Notebook on a nanobody against a serine hydrolase family protein

Target, a serine hydrolase family protein from Geomicrobium (possibly one domain of it): MTKQVLFIHSAGPQNAHEGSDALKGSLVQQLGNDYEWMAPPMPFPEDPKYAQWKAVLDESFASMHDGVVLIGHSLGGSVLLKYLSEEKCHVSISALCLIASPFWGVADWRREDFVLCEDFGTRLPTIPHMYFYQSKDDDQVPDTHMVYYAEKIRSLNPRLLSGKDHLFQDGLPELVTDLKQLQ
Starting design, a nanobody: QVQLVESGGGSVQAGGSLRLSCAASGQTSSTGGMGWFRQAPGKEREGVAALRTRFGATYYADSVKGRFTVSLDNAKNTVYLQMNSLKPEDTALYYCAAARRSGESLFDPDEYDYWGQGTQVTVSA

Computed backbone of the complex, before any changes:
């Protein structure tokens, strides 16, 4: 059976080997033909606005079926969580994979349109498998942000890695293993 | 291993505008944040405007919100500070700064690893 994947990329340019490009390509290749991918280009990635990214998510979810897998890299993961905590999702989500996503609203990590409400964790739909992948050497998002998410989402499975930087350009085999084990 | 050179300072009458530039060279791809600080004589260095380089997120001191805009041109490795509606209290030596890592605070000078020499802005009444 083919599972749907919705992949939401990082902020910044998404040209060859920029942003999420290499990571997405590796995941598509390693997960193979059992997954049907949707990876929409998000608007104005160098100056992202939540409202514009939300509009693309509204369209994307309208074409999804129950059992969708959500993968968000960096800002893409932050936007997915905000969306799921604030909007009614009409499809079931089988897994949510967050990759190096900033926790907006802590310390000076504030961008008013990305900030999560205090109780966002209790507003999320039921998702049976939730993962957060963070590399210790990430110089863009401190690994403390994974701790902040784990404090708010009890079912989160944190995966602390090393040597992946922020962009995961050599891939993320741990995610591939986690998803394939669900079958 | 990042070098920062500011330019664009000068003298202007109140209500005028100036655009500061900060050209970055060296290993600029490894910076997580960039910011503008200023220091008036006898005062402490204070944060003015900053951005997290990978997220399009910009931040401003309350005293400059709505008047100043910070931006980044990745192709030129240059950070700009557009200063509009200038006031005499904006008179200061303006410094560009870069952080190797994205820290928890954008207006703490101790979070920044690289500093320019500064460019003077003088606003006359």
């Amino acid at each position: 059976m083919t599972k749907q994947v919705l992949f939401i990329h990082s902020a910044g340019p998404q040209n060859a080997h920029e942003g999420s490009d290499a990571l997405k390509g590796s995941l598509v290749q390693q997960l193979g033909n059992d997954y049907e991918w949707m990876a929409p280009p998000m608007p104005f990635p160098e100056d992202p606005k939540y409202a514009q990214w939300k509009a693309v998510l509204d369209e994307s979810f309208a074409s999804m079926h129950d059992g969708v897998v959500l993968i968000g890299h960096s800002l893409g993961g932050s936007v997915l969580l905000k969306y799921l905590s604030e909007e009614k999702c009409h499809v079931s989500i089988s897994a949510l994979c967050l990759i190096a996503s900033p926790f907006w609203g802590v310390a000076d990590w504030r961008r008013e349109d990305f900030v999560l409400c205090e109780d966002f964790g209790t507003r999320l739909p039921t998702i049976p498998h939730m993962y957060f992948y963070q590399s210790k050497d990430d110089d863009q998002v401190p690994d403390t942000h994974m701790v902040y998410y784990a404090e708010k989402i009890r079912s989160l499975n944190p995966r602390l890695l090393s040597g992946k930087d922020h962009l995961f350009q050599d891939g993320l085999p741990e995610l591939v293993t986690d998803l394939k084990q669900l079958q | 291993q990042v070098q920062l050179v500011e330019s664009g300072g000068g003298s202007v009458q109140a209500g005028g505008s100036l655009r500061l530039s900060c050209a970055a060279s060296g290993q600029t791809s490894s910076t997580g944040g960039m910011g503008w600080f200023r220091q008036a004589p006898g005062k402490e260095r204070e944060g003015v405007a900053a951005l997290r380089t990978r997220f399009g997120a910009t931040y401003y001191a309350d005293s400059v919100k709505g008047r100043f805009t910070v931006s980044l041109d990745n192709a030129k490795n240059t950070v700009y500070l557009q200063m509009n509606s200038l006031k005499p209290e904006d008179t200061a030596l303006y410094y560009c700064a870069a952080a190797r890592r994205s820290g928890e605070s954008l207006f703490d000078p101790d979070e920044y690893d690289y500093w320019g020499q500064g460019t003077q802005v003088t606003v006359s009444a």

Every structure and every outcome below was computed; the changes in binding are predictions, and none was measured.

T31I — predicted call: worse. The current lead stayed the starting design. Thr31 sits in the binder's CDR1 (numbering runs straight along each chain) and made only slight contact with the target's Gln140. The model could not place Ile31 with any confidence. A likely reason is polarity: isoleucine gives up threonine's hydroxyl and offers only a greasy surface to a polar glutamine.

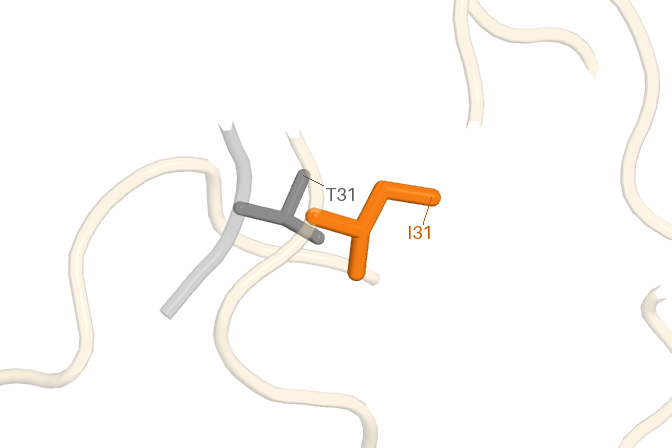
T31I in close-up, old side chain gray and new one orange, with no target residue near enough to be drawn in blue. Each close-up shows one of several predicted models, with close polar atoms joined by dashes; the text follows the consensus of the predictions, so the two can differ.

Given F55Y, the binder was expected to bind the target worse, so the lead did not change. Phe55, in CDR2, lay against the target's Pro102, Trp104, Trp109 and Val141, a largely greasy patch. Tyrosine keeps the aromatic ring but adds a hydroxyl, and the model lost a dependable position for it. The extra polar group probably suits those surroundings poorly.

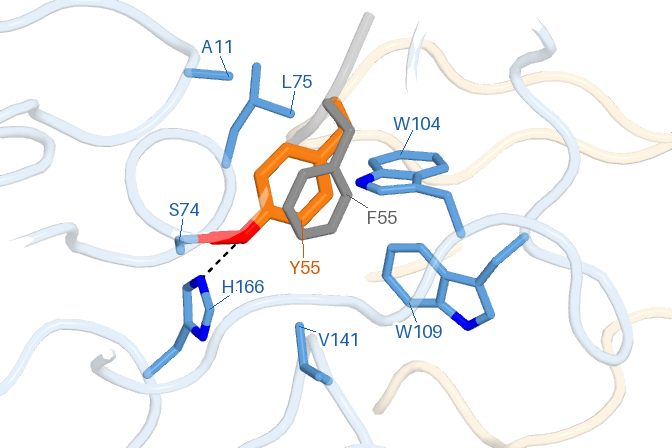
F55Y in close-up, with the target's Ala11, Ser74, Leu75, Trp104, Trp109, Val141 and His166.

The modeled complex suggested that S105E, versus the current lead, tightened binding to the target, and the variant became the new lead. Ser105, in CDR3, had hydrogen-bonded to the target's Asp108. Glu105 instead brought a second negative charge close to that aspartate, which by itself should be unfavorable. The contacts therefore do not explain the predicted gain.

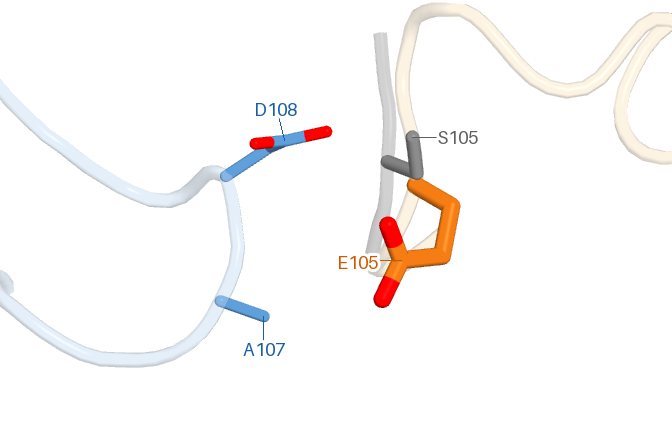
S105E in close-up, with the target's Ala107 and Asp108.

G103L — predicted call: no difference. It was not carried forward. Gly103, in CDR3, made a hydrogen bond from its backbone to the target's Trp109; Leu103 only grazed that tryptophan. Nearby, binder Ala57 lost its contact with the target's Arg111, Arg101 its hydrogen bond to the backbone of Asp138, and Ser102 its contact with Trp109. From so many losses a worse prediction might have been expected, and the contacts leave the even result unexplained.

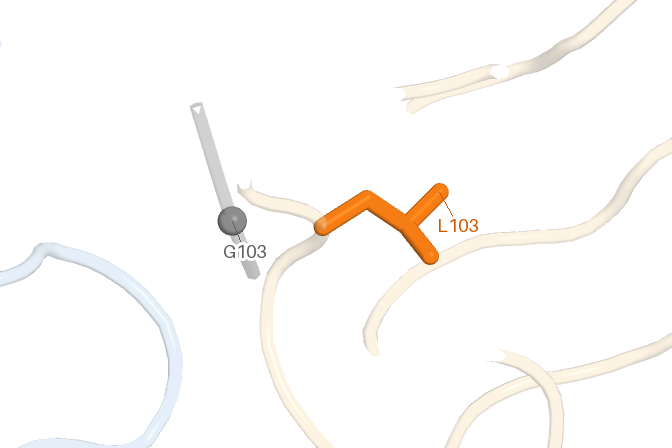
G103L in close-up, with no target residue near enough to be drawn.

Given F55S + Y59E, the binder was expected to bind the target far worse, and the lead was kept. Phe55 still covered the target's Pro102, Trp104, Trp109 and Val141, while Tyr59, also in CDR2, rested on Arg110 and hydrogen-bonded to its backbone. Neither replacement could be placed reliably. Serine is too small and polar to replace phenylalanine's greasy surface, which may account for part of the loss. Glu59 carried a charge opposite to Arg110's, yet no dependable contact resulted. The two effects cannot be separated here.

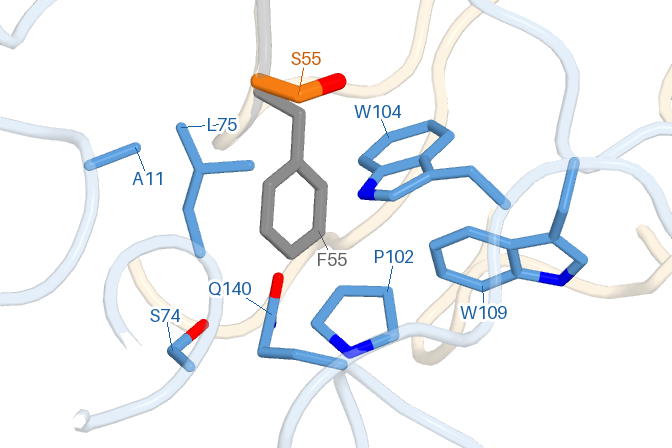
F55S, laid onto the earlier design's pose, with the target's Ala11, Ser74, Leu75, Pro102, Trp104, Trp109 and Gln140.

The modeled complex suggested that R54N + F107K, versus the current lead, loosened binding to the target; the lead stood. Arg54, in CDR2, hydrogen-bonded to the target's Gln140 and lay against both it and His166. Phe107, in CDR3, made only light contact with Asp108. Neither new side chain had a trustworthy position. Asparagine is much shorter than arginine and probably covers less of the target, but the variant does not show which substitution did the harm.

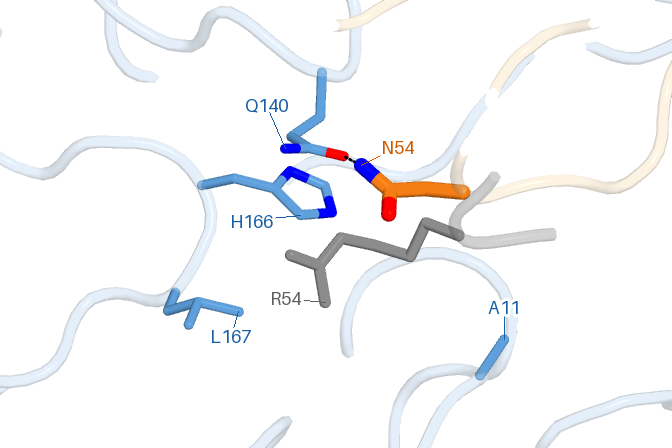
R54N in close-up, with the target's Ala11, Gln140, His166 and Leu167.

G32S — predicted call: better. This became the current lead. Position 32, in CDR1, lightly touched the target's Asp139 and Gln140 both before and after. The clearer change was at binder Arg101, which gained a salt bridge with Asp139 and lost its hydrogen bond to the backbone of Asp138. Serine's small polar side chain may simply be better company for two polar residues than glycine, though the direct contacts changed too little to prove it.

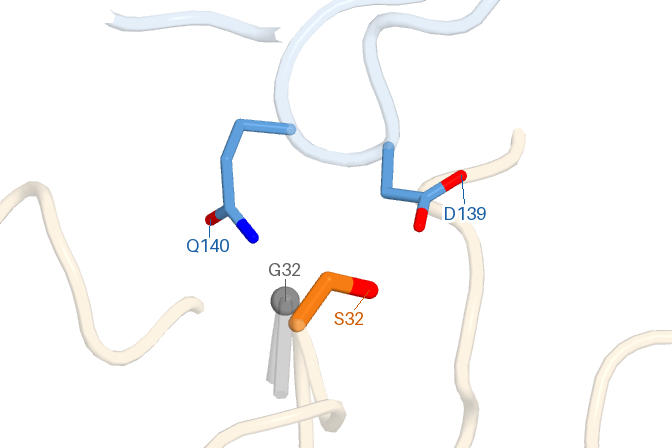
G32S in close-up, with the target's Asp139 and Gln140.

Given R52K + S102D, the binder was expected to bind the target far worse, so the lead was unchanged. Arg52, in CDR2, hydrogen-bonded to the backbone of the target's Asp108 and lay on Trp109. Ser102, in CDR3, touched Trp109, Gln140 and Pro142, paired backbone to backbone with Asp139, and used its side chain to hydrogen-bond to the backbones of Asp139 and Gln140. Both replacements lost any reliable placement. Asp102 would put a negative charge beside the target's acidic Asp139, a plausible source of repulsion, but the share owed to Lys52 is unknown.

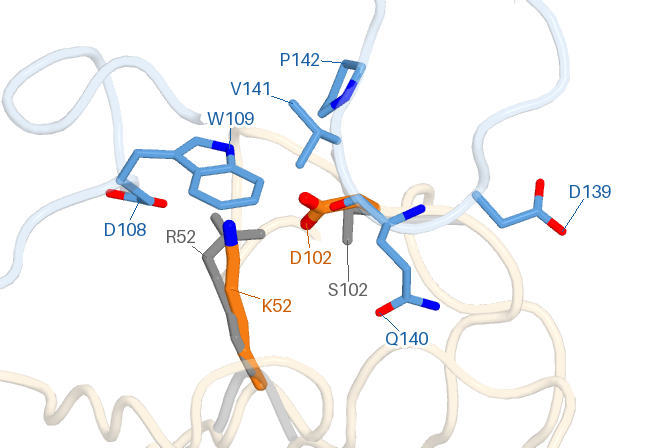
S102D and R52K, laid onto the earlier design's pose, with the target's Asp108, Trp109, Asp139, Gln140, Val141 and Pro142.

The modeled complex suggested that Y59W + R100F, versus the current lead, greatly loosened binding to the target. The lead was retained. Tyr59 had rested on the target's Arg110 and hydrogen-bonded to its backbone; Arg100, in CDR3, only brushed Asp139. Neither Trp59 nor Phe100 settled into a credible position. Phe100 discards a positive charge near an acidic residue, which may have contributed, but the pair was tried together and the blame cannot be divided.

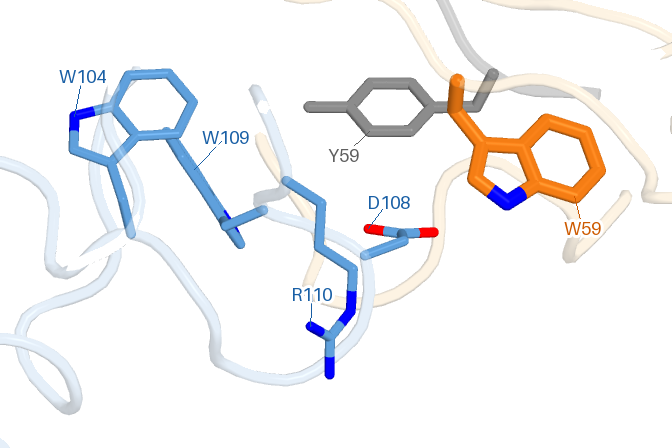
Y59W in close-up, with the target's Trp104, Asp108, Trp109 and Arg110.

R54L + E104D — predicted call: better. Both substitutions entered the new lead. Leu54 kept the contact with the target's Gln140 that Arg54 had made. In CDR3, Glu104 had hydrogen-bonded to Thr144 and His145; the shorter Asp104 bonded to Trp109, His145 and Tyr148, touched Ala107 and Trp109, and kept the backbone pairing with Asp108. Elsewhere, binder Phe55 lost its backbone hydrogen bond to Arg111 and its contact with Val141, and Ser102 its contact with Trp109. Aspartate's compact polar group probably suits this hydrogen-bonding corner, although neither substitution was tested alone.

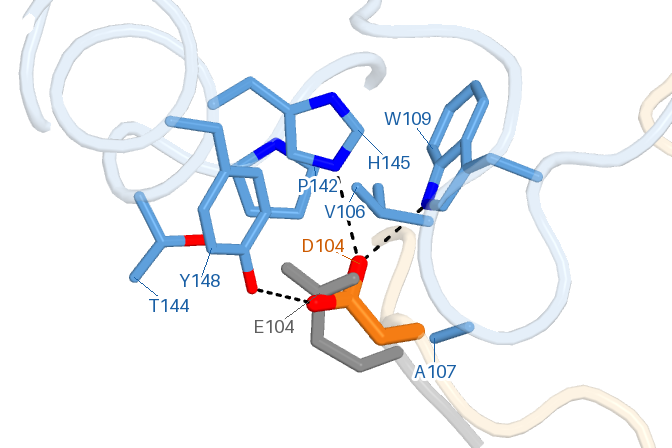
E104D in close-up, with the target's Val106, Ala107, Trp109, Pro142, Thr144, His145 and Tyr148.

Given Y59V, the binder was expected to bind the target better, and the variant became the lead. Val59 gave up tyrosine's hydrogen bond to the backbone of the target's Arg110 but still lay against Arg110 and also reached Asp108. Meanwhile binder Phe55 regained Val141, and Ala57 gained contact with Trp104. A smaller, nonpolar side chain may let its CDR2 neighbors sit closer to the target, which would outweigh the lost hydrogen bond.

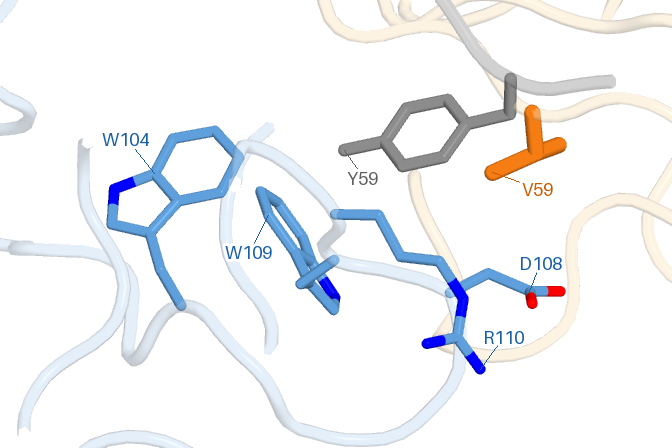
Y59V in close-up, with the target's Trp104, Asp108, Trp109 and Arg110.

The modeled complex suggested that R52L + G56A, versus the current lead, tightened binding to the target, and both were carried forward. Arg52 had hydrogen-bonded to the backbone of the target's Asp108 and lain on Trp109; Leu52 lay on both Trp104 and Trp109. Gly56 had no lasting contact, whereas Ala56 formed a backbone hydrogen bond to Arg111. Binder Arg101, Ser102 and Gly103 recovered contacts with Asp138, Trp109 and Trp109 respectively, while Val59 lost Asp108 and Asp104 its hydrogen bond to Trp109. Leucine's greasy side chain is a natural match for two tryptophans, but the gain belongs to the pair.

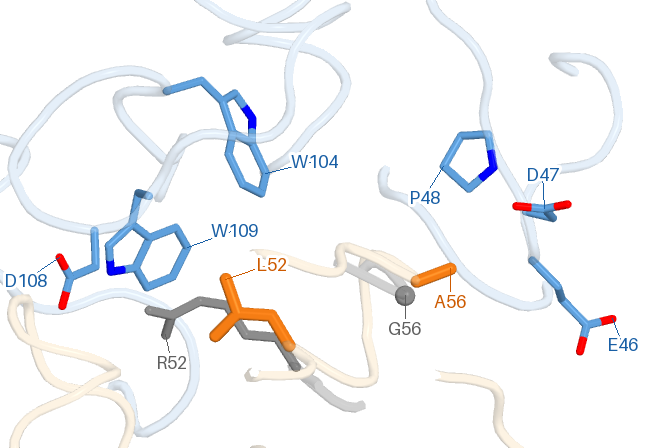
R52L and G56A in close-up, with the target's Glu46, Asp47, Pro48, Trp104, Asp108 and Trp109.

L54G + A57S — predicted call: far worse. The lead held. Leu54 had lain on the target's Gln140, and Ala57, also in CDR2, on Trp104 and Arg111. Neither Gly54 nor Ser57 kept a position the model could support. Glycine has no side chain with which to cover Gln140, a likely part of the loss; what Ser57 contributed cannot be told.

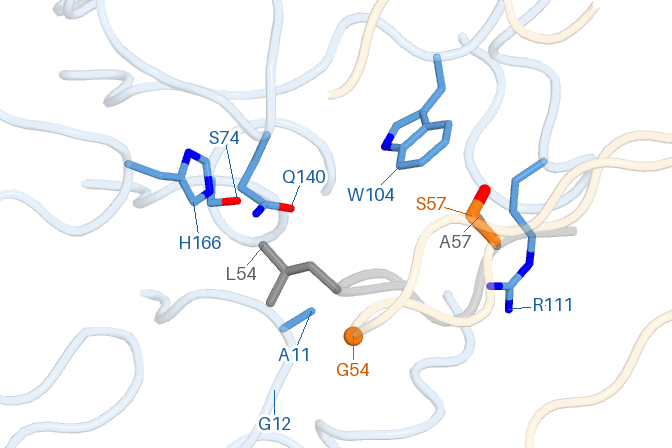
A57S and L54G, laid onto the earlier design's pose, with the target's Ala11, Gly12, Ser74, Trp104, Arg111, Gln140 and His166.

Given F55V, the binder was expected to bind the target worse, and the lead was not replaced. Phe55 by now touched the target's Leu75, Pro102, Trp104, Trp109 and Val141; Val55 reached only Pro102 and Trp104. Binder Leu52 also lost Trp104, and Ala56 and Ala57 both lost Arg111. Ser32 picked up new contacts with Asp139 and Gln140, but these did not make up the difference. Valine is nonpolar yet smaller and not aromatic, so it probably leaves much of the patch uncovered.

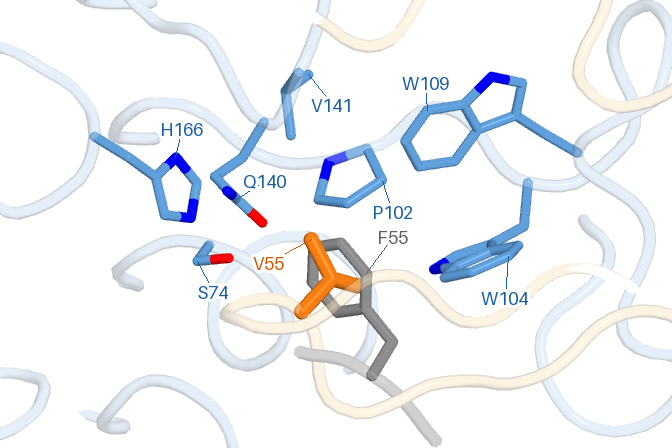
F55V in close-up, with the target's Ser74, Pro102, Trp104, Trp109, Gln140, Val141 and His166.

The modeled complex suggested that L52F + F55Q, versus the current lead, greatly loosened binding to the target; neither was kept. Leu52 had lain on the target's Trp104 and Trp109, but Phe52 held no lasting contact. Gln55 retained Trp109 and hydrogen-bonded to the backbone of Gln140, losing the rest of phenylalanine's contacts. Binder Ala56 and Ala57 let go of Arg111, and Val59 of Arg110. A polar glutamine is probably a poor substitute on a greasy patch, though Phe52 may share the blame.

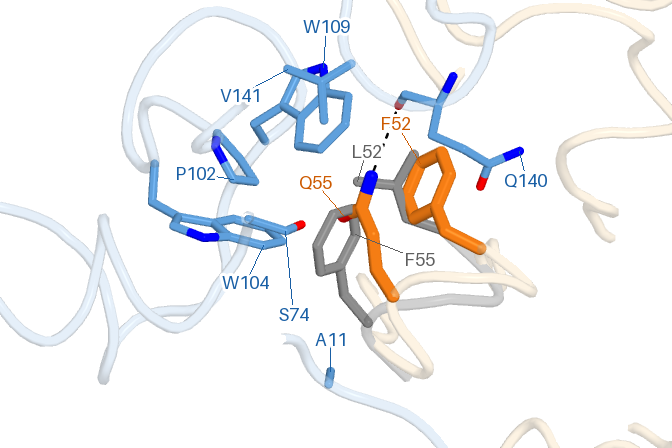
F55Q and L52F in close-up, with the target's Ala11, Ser74, Pro102, Trp104, Trp109, Gln140 and Val141.

D104N — predicted call: no difference. The current lead was left as it was. Asp104 hydrogen-bonded to the target's Thr144, His145 and Tyr148 and paired backbone to backbone with Asp108. Asn104 kept all of these, exchanging a contact with Tyr148 for one with Pro142. The two side chains are nearly the same size and both polar, so the negative charge itself seems to matter little here.

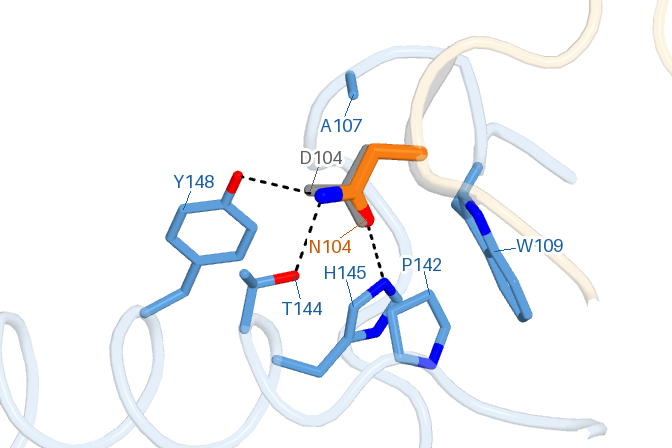
D104N in close-up, with the target's Ala107, Trp109, Pro142, Thr144, His145 and Tyr148.

Given A57Y + F107N, the binder was expected to bind the target worse, and the lead remained. Tyr57 added contacts: it touched the target's Trp104, Arg110 and Arg111 and hydrogen-bonded to the backbones of Asp108 and Arg110. Asn107 kept the backbone hydrogen bond to Asp108 but not phenylalanine's side-chain contact. At the same time binder Leu52 lost Trp104, Val59 lost Arg110 and Ser102 lost Trp109. Tyrosine's bulk may have pushed neighbors away, but the separate effects are unresolved.

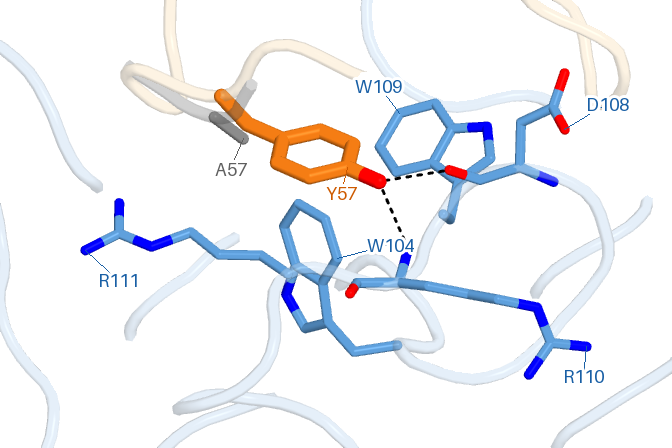
A57Y in close-up, with the target's Trp104, Asp108, Trp109, Arg110 and Arg111.

The modeled complex suggested that R100K, versus the current lead, did not change binding to the target, and it was not adopted. Arg100 and Lys100 each made only faint contact with the target's Asp139. Both carry a positive charge, which fits the even result.

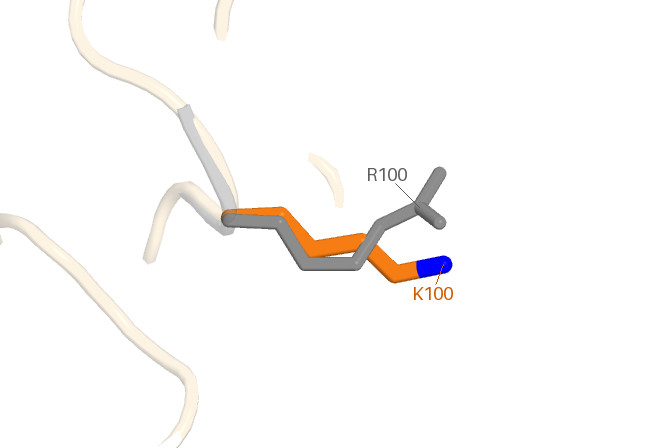
R100K in close-up, with no target residue near enough to be drawn.

The best design overall was therefore the lead set by R52L + G56A. It differs from the start by G32S, R52L, R54L, G56A, Y59V, E104D and S105E, and is predicted to bind far better than the start.

Best design: QVQLVESGGGSVQAGGSLRLSCAASGQTSSTSGMGWFRQAPGKEREGVAALLTLFAATVYADSVKGRFTVSLDNAKNTVYLQMNSLKPEDTALYYCAAARRSGDELFDPDEYDYWGQGTQVTVSA

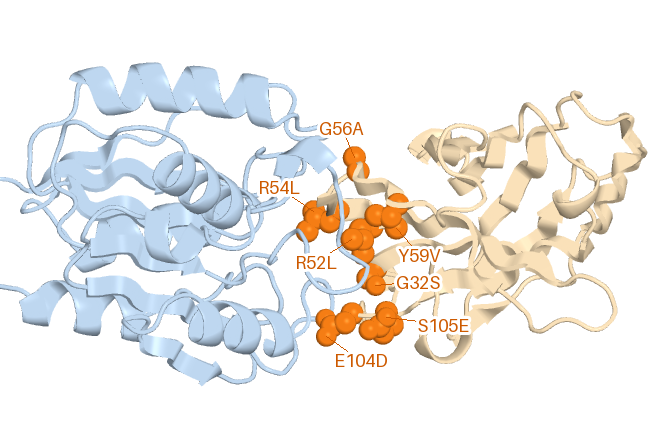
The whole final complex, target pale blue and binder pale orange, with the side chains that differ from the start as orange spheres.

What the predictions favor for this target is a greasy CDR2 beside a hydrogen-bonding CDR3. Position 55 is the clearest case: phenylalanine covers the target's Leu75, Pro102, Trp104, Trp109 and Val141, and tyrosine and valine were each predicted worse alone. Serine and glutamine also failed there, but in company. Position 59 favored small, nonpolar valine over tyrosine; glutamate and tryptophan appeared only in failing pairs. Leucine at 52 and 54 came in with favorable pairs, so its merit at either position is likely but not isolated. Position 57 is best left as alanine, with the same caution.

In CDR3, position 104 wants a compact polar side chain that can hydrogen-bond to Thr144, His145 and Tyr148; aspartate and asparagine were predicted equal. Ser102 is worth keeping for its bonds to Asp139 and Gln140, and a negative charge there is a risk. A positive charge at 100 can be arginine or lysine. In CDR1, serine at 32 was favored, while isoleucine at 31 was not. Glutamate at 105 was also favored, despite sitting near Asp108, and that remains a result without a reason, not a rule to extend.